Design review of an antibody Fv against a Roseateles plasmid stabilization protein

The target was a plasmid stabilization protein from Roseateles: MRVHLLPEAEQDLIAIHEYIARHDRRRALAFVLSLRDKIEALSHMPDAHPFIGRGDVRRRLHGRYVILFRLDLARSRVTVQRVLHSAQDLEKLELL

The starting Fv, with its heavy chain (HC) and light chain (LC) each numbered sequentially, was: VH: EVQLLESGGGLVQPGGSLRLSCAASGFDFEPYTMGWVRQAPGKGLEWVSSITGIIIQTYYADSVKGRFTISRDNSKNTLYLQMNSLRAEDTAVYYCAKPWAFKGSFFFDYWGQGTLVTVSS VL: DIQMTQSPSSLSASVGDRVTITCRASQYIRSSLNWYQQKPGKAPKLLIYSASSLQSGVPSRFSGSGSGTDFTLTISSLQPEDFATYYCQQTRTYPWTFGQGTKVEIK

A model of the two together, with the target as the first chain:
Amino acid sequence: MRVHLLPEAEQDLIAIHEYIARHDRRRALAFVLSLRDKIEALSHMPDAHPFIGRGDVRRRLHGRYVILFRLDLARSRVTVQRVLHSAQDLEKLELL
Amino acid sequence: EVQLLESGGGLVQPGGSLRLSCAASGFDFEPYTMGWVRQAPGKGLEWVSSITGIIIQTYYADSVKGRFTISRDNSKNTLYLQMNSLRAEDTAVYYCAKPWAFKGSFFFDYWGQGTLVTVSS
Amino acid sequence: DIQMTQSPSSLSASVGDRVTITCRASQYIRSSLNWYQQKPGKAPKLLIYSASSLQSGVPSRFSGSGSGTDFTLTISSLQPEDFATYYCQQTRTYPWTFGQGTKVEIK
């Protein structure tokens, strides 16, 4: 399956990099590259990840962050909605 | 300091090809979306193409789809635009630009000096 | 695609004048609207992002307002260095689109 990021998820990844880079630029890059690896790995067995209880949105954890995504089986696509700090209130999010 | 330096512009005949380069320095290149914006002589700005950094995704204006290919080489901190099947209406100054993301929006906070592409018989 | 329409296409003004430029989106873009200044022979310079946020280093006489589809750039007291062309841009959705520009000239 192909992995696709919504613009909001791209913005989330950039914001995560910048947050960490304020203190440690090497760690910031290494961390977002590890997030990339987790996101790309969703191309394999994406339906193994649990739903969050909001429609068909699923989650994958990485450190203190959660990757929120949907499956579009008709298009063989995994669509990453957001990448958020795990303390975020998921009920307030606008998901597509 | 963020710096973007375009090169590869010049005179080319219709149907020809050019490859533009943009050398980036002063920031961690790999995580950022990068873009090309062009301006025909005496005309307004036109977004041409963007490429995302962390998960590679490419976007194109309809006017260039199928003819232009954006790419990047993170080991060289360089953005590219391969322009094929050039037409007279592609004549423009081509700017490399670095978008920044904040509050659900992108905006171009850094621009290169531009490189002129002239497509003429 | 979202079309961006600027008004006016050009204007003449004197130093000290209040200048207002408008930008209308053909579809809802929330606040994903930026303003750029461009002088002849130079690359554009960001003034305002996210409709109303002033970019660092930009004088406070520049302000932006609006949301949804109707946006305004205001220069409260025009200075000699403000004679330039101004562009709005939406970045809500691809393709990212610019307005046609507004040229501000000395009267």

All structures here were computed, and the binding outcomes are predictions drawn from them rather than measurements.

Round 1 tested HC Y32P in CDR-H1, where the tyrosine lay against target Ile14 and Glu18 and hydrogen-bonded to the latter. With this mutation, predicted affinity held, and the parent sequence was kept. The proline made no lasting contact, which suggests that the tyrosine's interactions were dispensable in the starting design.

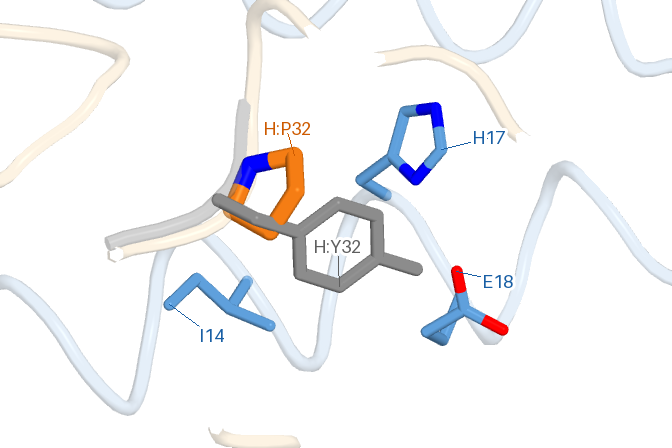
HC Y32P near target Ile14, His17 and Glu18, with the old side chain gray, the new one orange and target residues blue. These views use one predicted model apiece and draw its polar contacts as dashes; the text counts only contacts that most of the models share.

Round 2 made HC F27L+E30D in the same loop. HC Phe27 had no stable contact, while HC Glu30 formed a salt bridge with target Arg36. Modeled engagement of the target persisted essentially unchanged, and the pair was not adopted. Neither new residue held a contact. The shorter aspartate probably could not reach the arginine, and the bridge appeared to matter little.

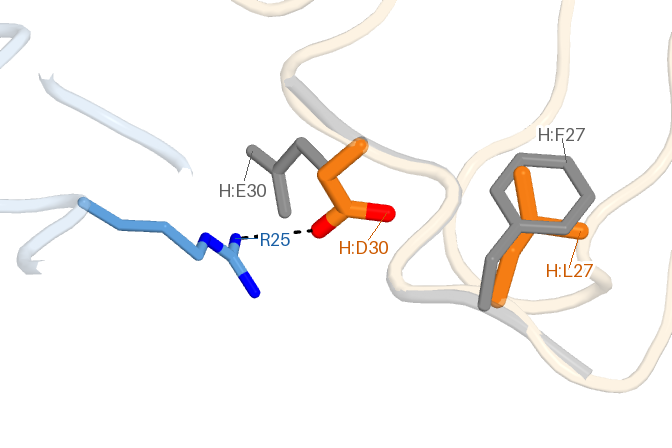
HC F27L+E30D near target Arg25, with the old binder laid onto the new pose.

Round 3 combined HC Y32R+I54W+Q57Y+F106L. Besides the HC Tyr32 contacts, this involved HC Ile54 against target Leu13, Val32 and Arg36, HC Gln57 bonded to target His4 and the Leu5 backbone, and HC Phe106 against target Glu10, Gln11 and Ile14. Introduced together, the mutations severely compromised predicted affinity and were dropped. The binder could not be placed reliably, so contacts offered no explanation.

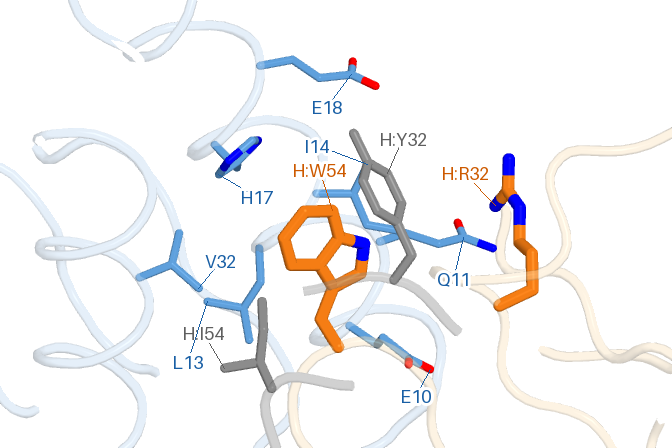
HC Y32R+I54W with target Glu10, Gln11, Leu13, Ile14, His17, Glu18 and Val32.

Round 4 tried HC P31I, replacing a CDR-H1 proline that rested on target His17. As a result, predicted affinity decreased, and the proline stayed. The binder took a different pose, with the isoleucine against target Ala21 and Arg25. Proline restricts the backbone, and in this sequence it may have helped hold the loop in register.

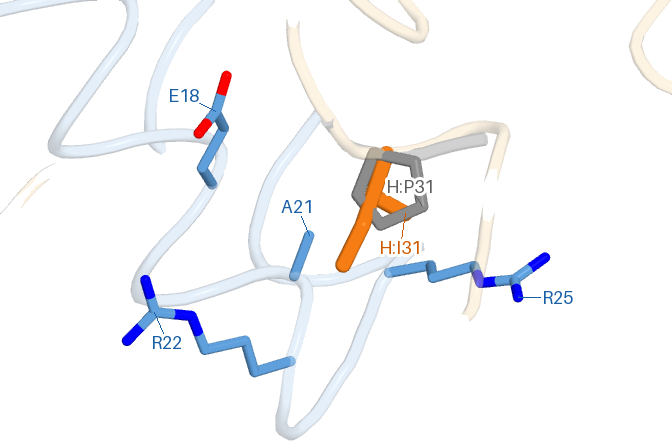
HC P31I near target Glu18, Ala21, Arg22 and Arg25, with the old binder superposed on the new pose.

Round 5 paired HC T52S+W100N. The CDR-H2 threonine touched target Glu10, and the CDR-H3 tryptophan touched target Glu18. Predicted engagement intensified, and this variant became the parent sequence. Both smaller residues kept their partners. Hydrogen bonds appeared from HC Asp28 and Tyr32 to target His17 and from HC Gln57 to target Glu10, while HC Thr33 lost its bond to that glutamate. Reduced bulk may have let the neighbors settle against the helix, though neither mutation was tested alone.

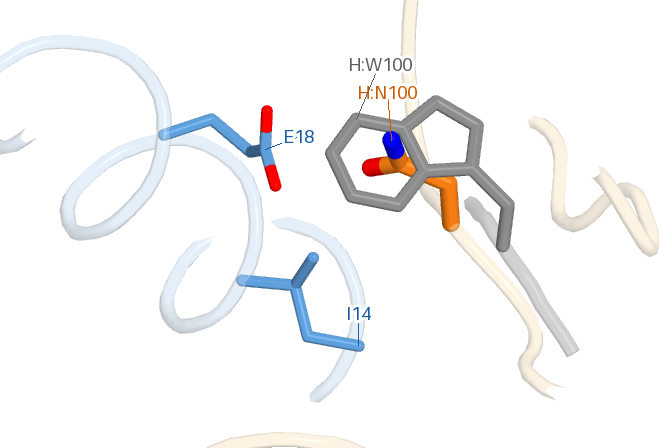
HC W100N beside target Ile14 and Glu18.

Round 6 applied HC N100F+G104A+F106L with LC Y94F. HC Asn100 contacted target Glu18, and HC Phe106 covered target Pro7, Glu10, Gln11 and Ile14. HC Gly104 and LC Tyr94 only grazed target Gln11 and Glu10, respectively. The set gave a lower computed affinity and was not kept. HC Phe100 still met target Glu18 and LC Phe94 reached target Pro7, but HC Leu106 retained only target Gln11, and HC Tyr32 let go of target His17. Losing the broad ring at HC 106 plausibly contributed.

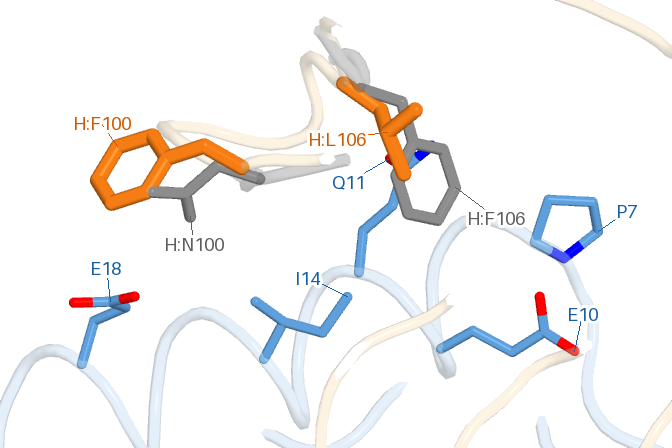
HC N100F+F106L with target Pro7, Glu10, Gln11, Ile14 and Glu18.

Round 7 tested HC P31V, where the proline now touched target His17 and Leu29. As a result of the mutation, predicted affinity fell sharply, and the parent sequence stood. The valine lay on target Ala21 and Arg25 in a different pose, as isoleucine had. With these neighbors, the loop apparently accommodated a beta-branched residue poorly.

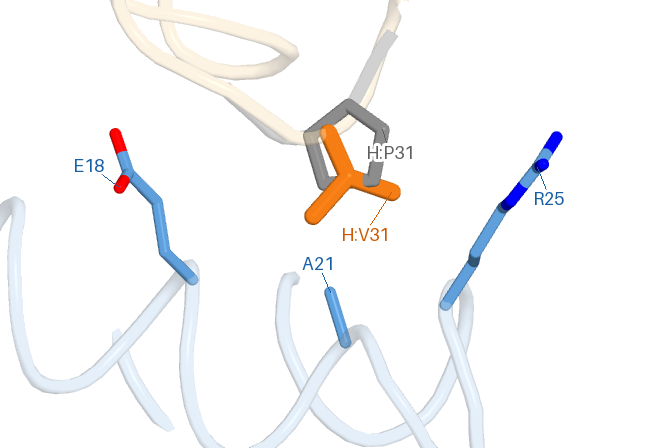
HC P31V near target Glu18, Ala21 and Arg25, with the old binder overlaid on the new pose.

Round 8 made HC Y32H+Q57Y+Y59S+N100H. HC Tyr32 hydrogen-bonded to target His17 and Glu18, HC Gln57 to target His4, Glu10 and the Leu5 backbone, and HC Tyr59 to target Glu10, while HC Asn100 touched target Glu18. Modeled engagement waned greatly, and the variant was discarded. The pose shifted, and among the new residues only HC Tyr57 kept a steady contact, at target Leu5. HC Asp28 also lost target His17 and Arg25. Disturbing the polar contacts at both ends of the helix was the likely cost.

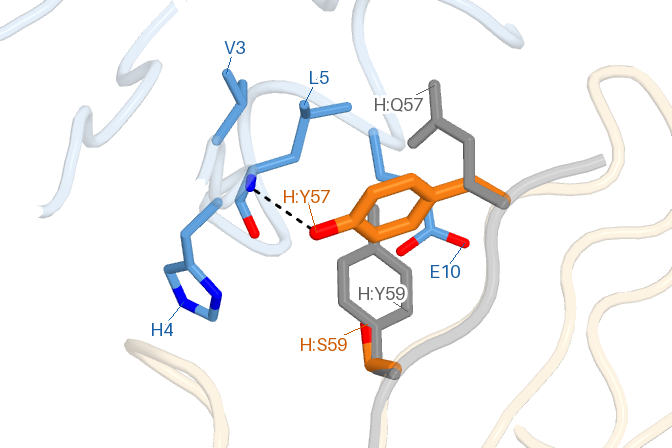
HC Q57Y+Y59S near target Val3, His4, Leu5 and Glu10, with the old binder laid onto the new pose.

Round 9 combined HC F27L+D28S+N100Y with LC R30L. HC Phe27 brushed target Arg25, HC Asp28 formed a salt bridge with it and bonded to target His17, and HC Asn100 touched target Glu18. LC Arg30 was salt-bridged to target Glu94. In the binder, these mutations compromised predicted affinity and were not retained. HC Tyr100 stayed on target Glu18, but both leucines lacked contacts and HC Ser28 only skimmed target Leu29. The lost charge pairs and the loosened hold on target His17 may explain the decline.

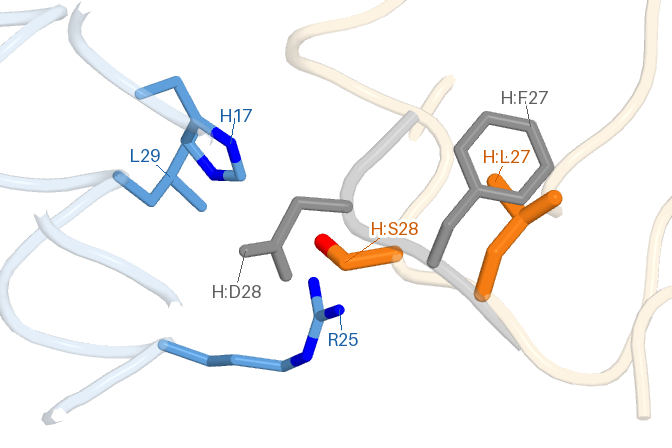
HC F27L+D28S with target His17, Arg25 and Leu29.

Round 10 tried HC F27L+Y59L, replacing the phenylalanine at the edge of target Arg25 and the CDR-H2 tyrosine bonded to target Glu10. Predicted affinity decreased steeply as a result, and the parent sequence remained. No dependable pose emerged. Leucine cannot supply the tyrosine's hydrogen bond, and HC F27L had been tolerated in round 2, so HC Y59L was the likelier cause, although it was not isolated.

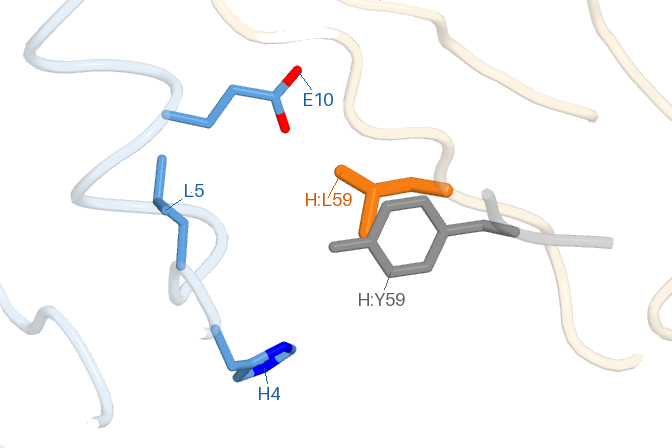
HC Y59L with target His4, Leu5 and Glu10.

Round 11 made HC Y32N+N100R+F106L with LC Y94D. HC Tyr32 spanned target Ile14, His17 and Glu18, HC Asn100 touched target Glu18, HC Phe106 covered the target helix from Pro7 to Ile14, and LC Tyr94 grazed target Glu10. Computed engagement waned, and the set was dropped. HC Arg100 gained a salt bridge to target Glu18, but HC Asn32 scarcely reached the target, LC Asp94 made no contact, and HC Leu106 again kept only target Gln11. The new charge pair apparently could not offset the lost aromatic packing.

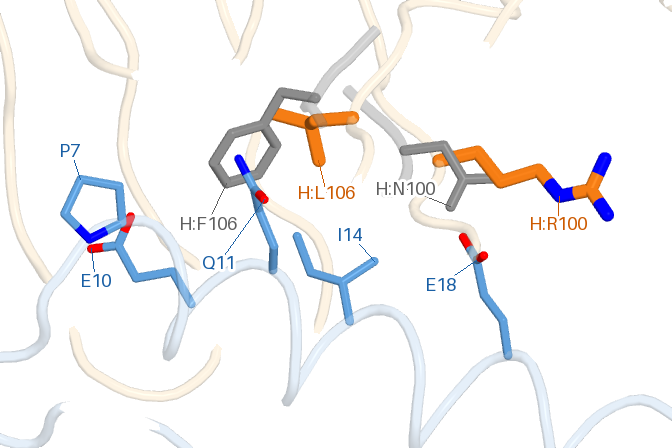
HC N100R+F106L with target Pro7, Glu10, Gln11, Ile14 and Glu18.

Round 12 tested HC I54L, at the CDR-H2 position lying against target Leu13, Val32 and Arg36. Introduced alone, it improved predicted affinity and entered the parent sequence. Leucine kept the same partners, while HC Pro31 gained packing on target Val32 and HC Tyr59 on target Glu10. Moving the side-chain branch away from the backbone probably gave a better fit to this largely nonpolar patch between the helices.

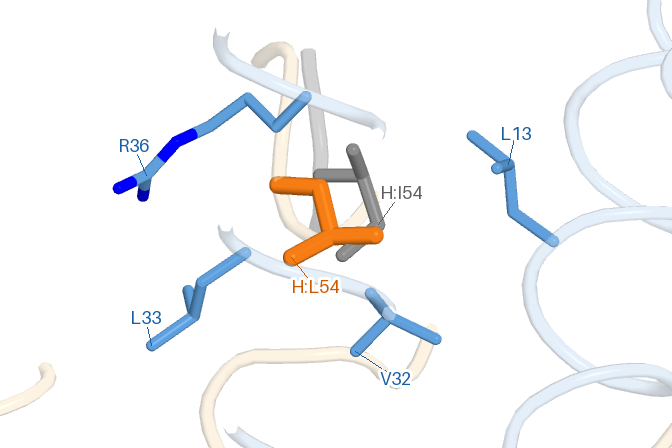
HC I54L among target Leu13, Val32, Leu33 and Arg36.

Round 13 applied HC P31V to the new parent sequence, whose proline contacted target His17, Leu29 and Val32. Predicted affinity dropped sharply as a result, and the mutation was not kept. The valine again lay on target Ala21 and Arg25 in a different pose, so HC Leu54 had evidently not changed the loop's response.

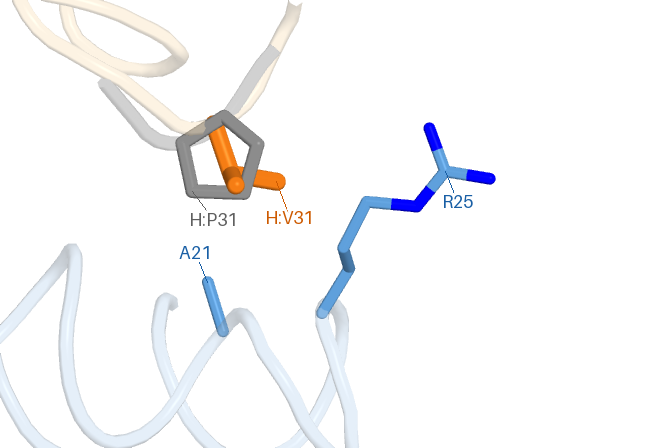
HC P31V near target Ala21 and Arg25, with the old binder superposed on the new pose.

Round 14 combined HC E30I+P31V+Q57N+S105T. HC Glu30 touched target Leu33 and paired with target Arg36, and HC Pro31 sat as before. HC Gln57 bonded to target Glu10 and the Leu5 backbone, and the HC Ser105 backbone to target Gln11. Modeled engagement intensified, and the variant became the parent sequence. HC Ile30 lay on target Leu33, and HC Val31 this time stayed on target His17 and Val32. HC Asn57 preserved the glutamine's hydrogen bonds, HC Thr105 only brushed target Gln11, and HC Tyr59 gained target Pro7 as HC Phe106 lost target Ile14. The adjacent isoleucine may have helped seat the valine on this nonpolar surface, but no single mutation could be credited.

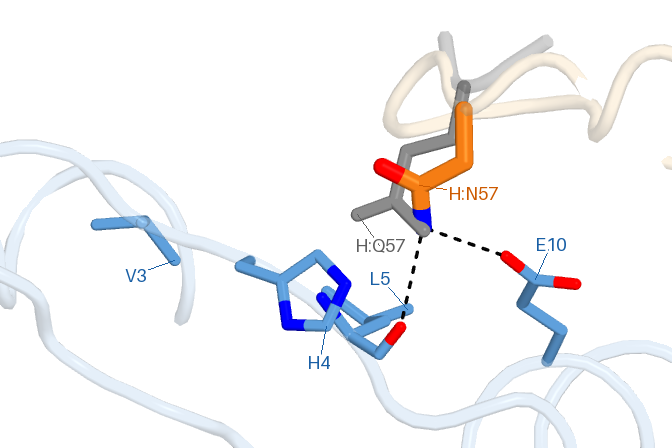
HC Q57N beside target Val3, His4, Leu5 and Glu10.

Round 15 made HC F27E+D28L+S52G+Y59R. HC Phe27 grazed target Arg25, HC Asp28 engaged target His17, Arg25 and Leu29, HC Ser52 touched target Glu10, and HC Tyr59 met target Pro7 and Glu10. Together the mutations gave a badly compromised predicted affinity and were discarded. HC Leu28 kept only target Leu29, and HC Arg59 bonded to the target Leu5 backbone instead of Glu10, which also lost its bond from HC Asn57. Weakening both polar regions probably drove the loss.

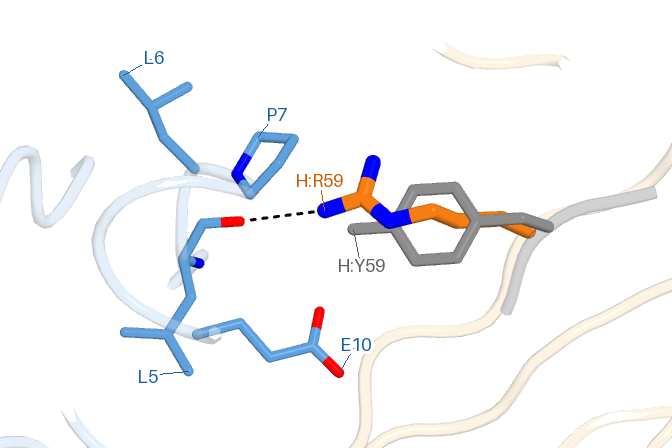
HC Y59R with target Leu5, Leu6, Pro7 and Glu10.

Round 16 tried HC T105V in CDR-H3, where the threonine lightly touched target Gln11. Predicted affinity held, and the threonine was retained. Valine, similar in shape, made the same marginal contact, suggesting that the hydroxyl contributed little.

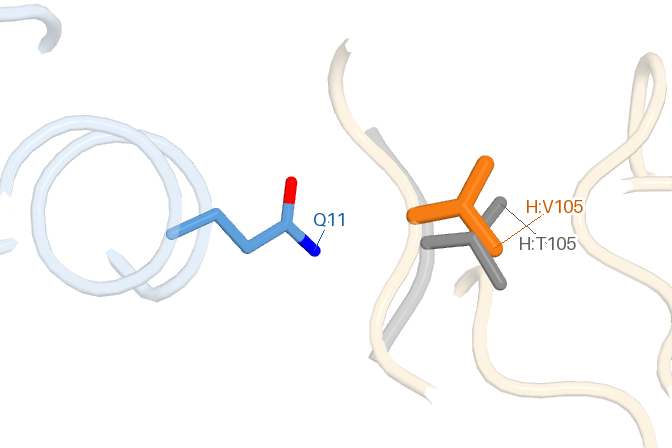
HC T105V beside target Gln11.

Round 17 combined HC Y32P+L54F+N57H+G104P. HC Tyr32 engaged target Ile14, His17 and Glu18, HC Leu54 filled the patch at target Leu13, Val32 and Arg36, HC Asn57 bonded to target Leu5 and Glu10, and HC Gly104 skimmed target Gln11. Predicted engagement waned greatly, and the parent sequence stood. HC Phe54 kept the same partners, but both prolines made only glancing contact. HC His57 held the target Leu5 backbone without bonding to Glu10, and HC Tyr59 lost target Pro7 and Glu10. Disruption around that glutamate was a plausible cause.

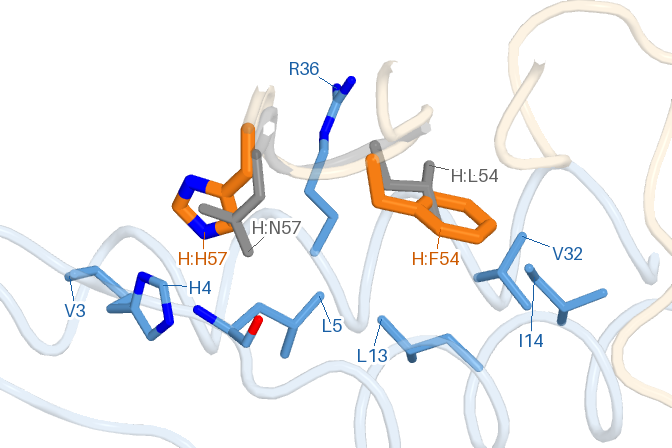
HC L54F+N57H with target Val3, His4, Leu5, Leu13, Ile14, Val32 and Arg36.

The best design came from round 14, carried HC E30I+P31V+T52S+I54L+Q57N+W100N+S105T, and was predicted to bind far better than the start, with a confidently modeled interface: VH: EVQLLESGGGLVQPGGSLRLSCAASGFDFIVYTMGWVRQAPGKGLEWVSSISGLIINTYYADSVKGRFTISRDNSKNTLYLQMNSLRAEDTAVYYCAKPNAFKGTFFFDYWGQGTLVTVSS VL: DIQMTQSPSSLSASVGDRVTITCRASQYIRSSLNWYQQKPGKAPKLLIYSASSLQSGVPSRFSGSGSGTDFTLTISSLQPEDFATYYCQQTRTYPWTFGQGTKVEIK

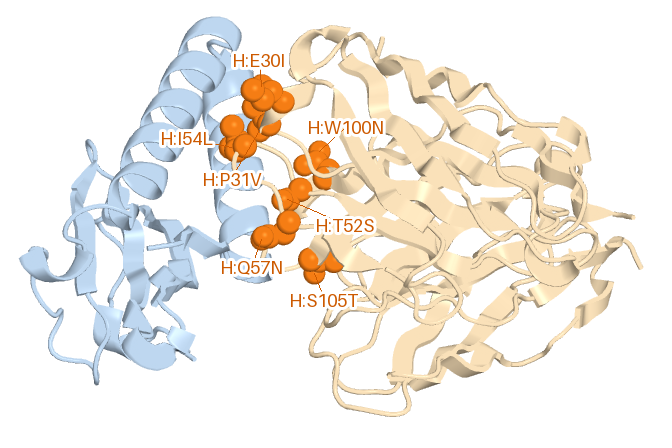
The final complex, with the target pale blue, the binder pale orange and side chains that differ from the start as orange spheres.

The predictions favored a heavy-chain interface with aliphatic packing flanked by polar contacts. HC Leu54 suited target Leu13, Val32 and Arg36, beside the unvaried HC Ile55 on target Leu5, Arg36, Ile39 and Glu40. Target Glu10 was best served by an amide at HC 57, which also bonded to the target Leu5 backbone, and by tyrosine at HC 59. HC Asp28 complemented target His17 and Arg25, with HC Tyr32 alongside, although that tyrosine was replaceable at the start. Small polar residues at HC 52 and 100 and phenylalanine at HC 106 completed the favored set.

The predictions argued against leucine at HC 106, rings at HC 57, and removing HC Asp28 or Tyr59, though all of that evidence came from combined mutations. They also disfavored swapping HC Pro31 alone for valine or isoleucine. Valine there was favored only in the combination that included HC Ile30.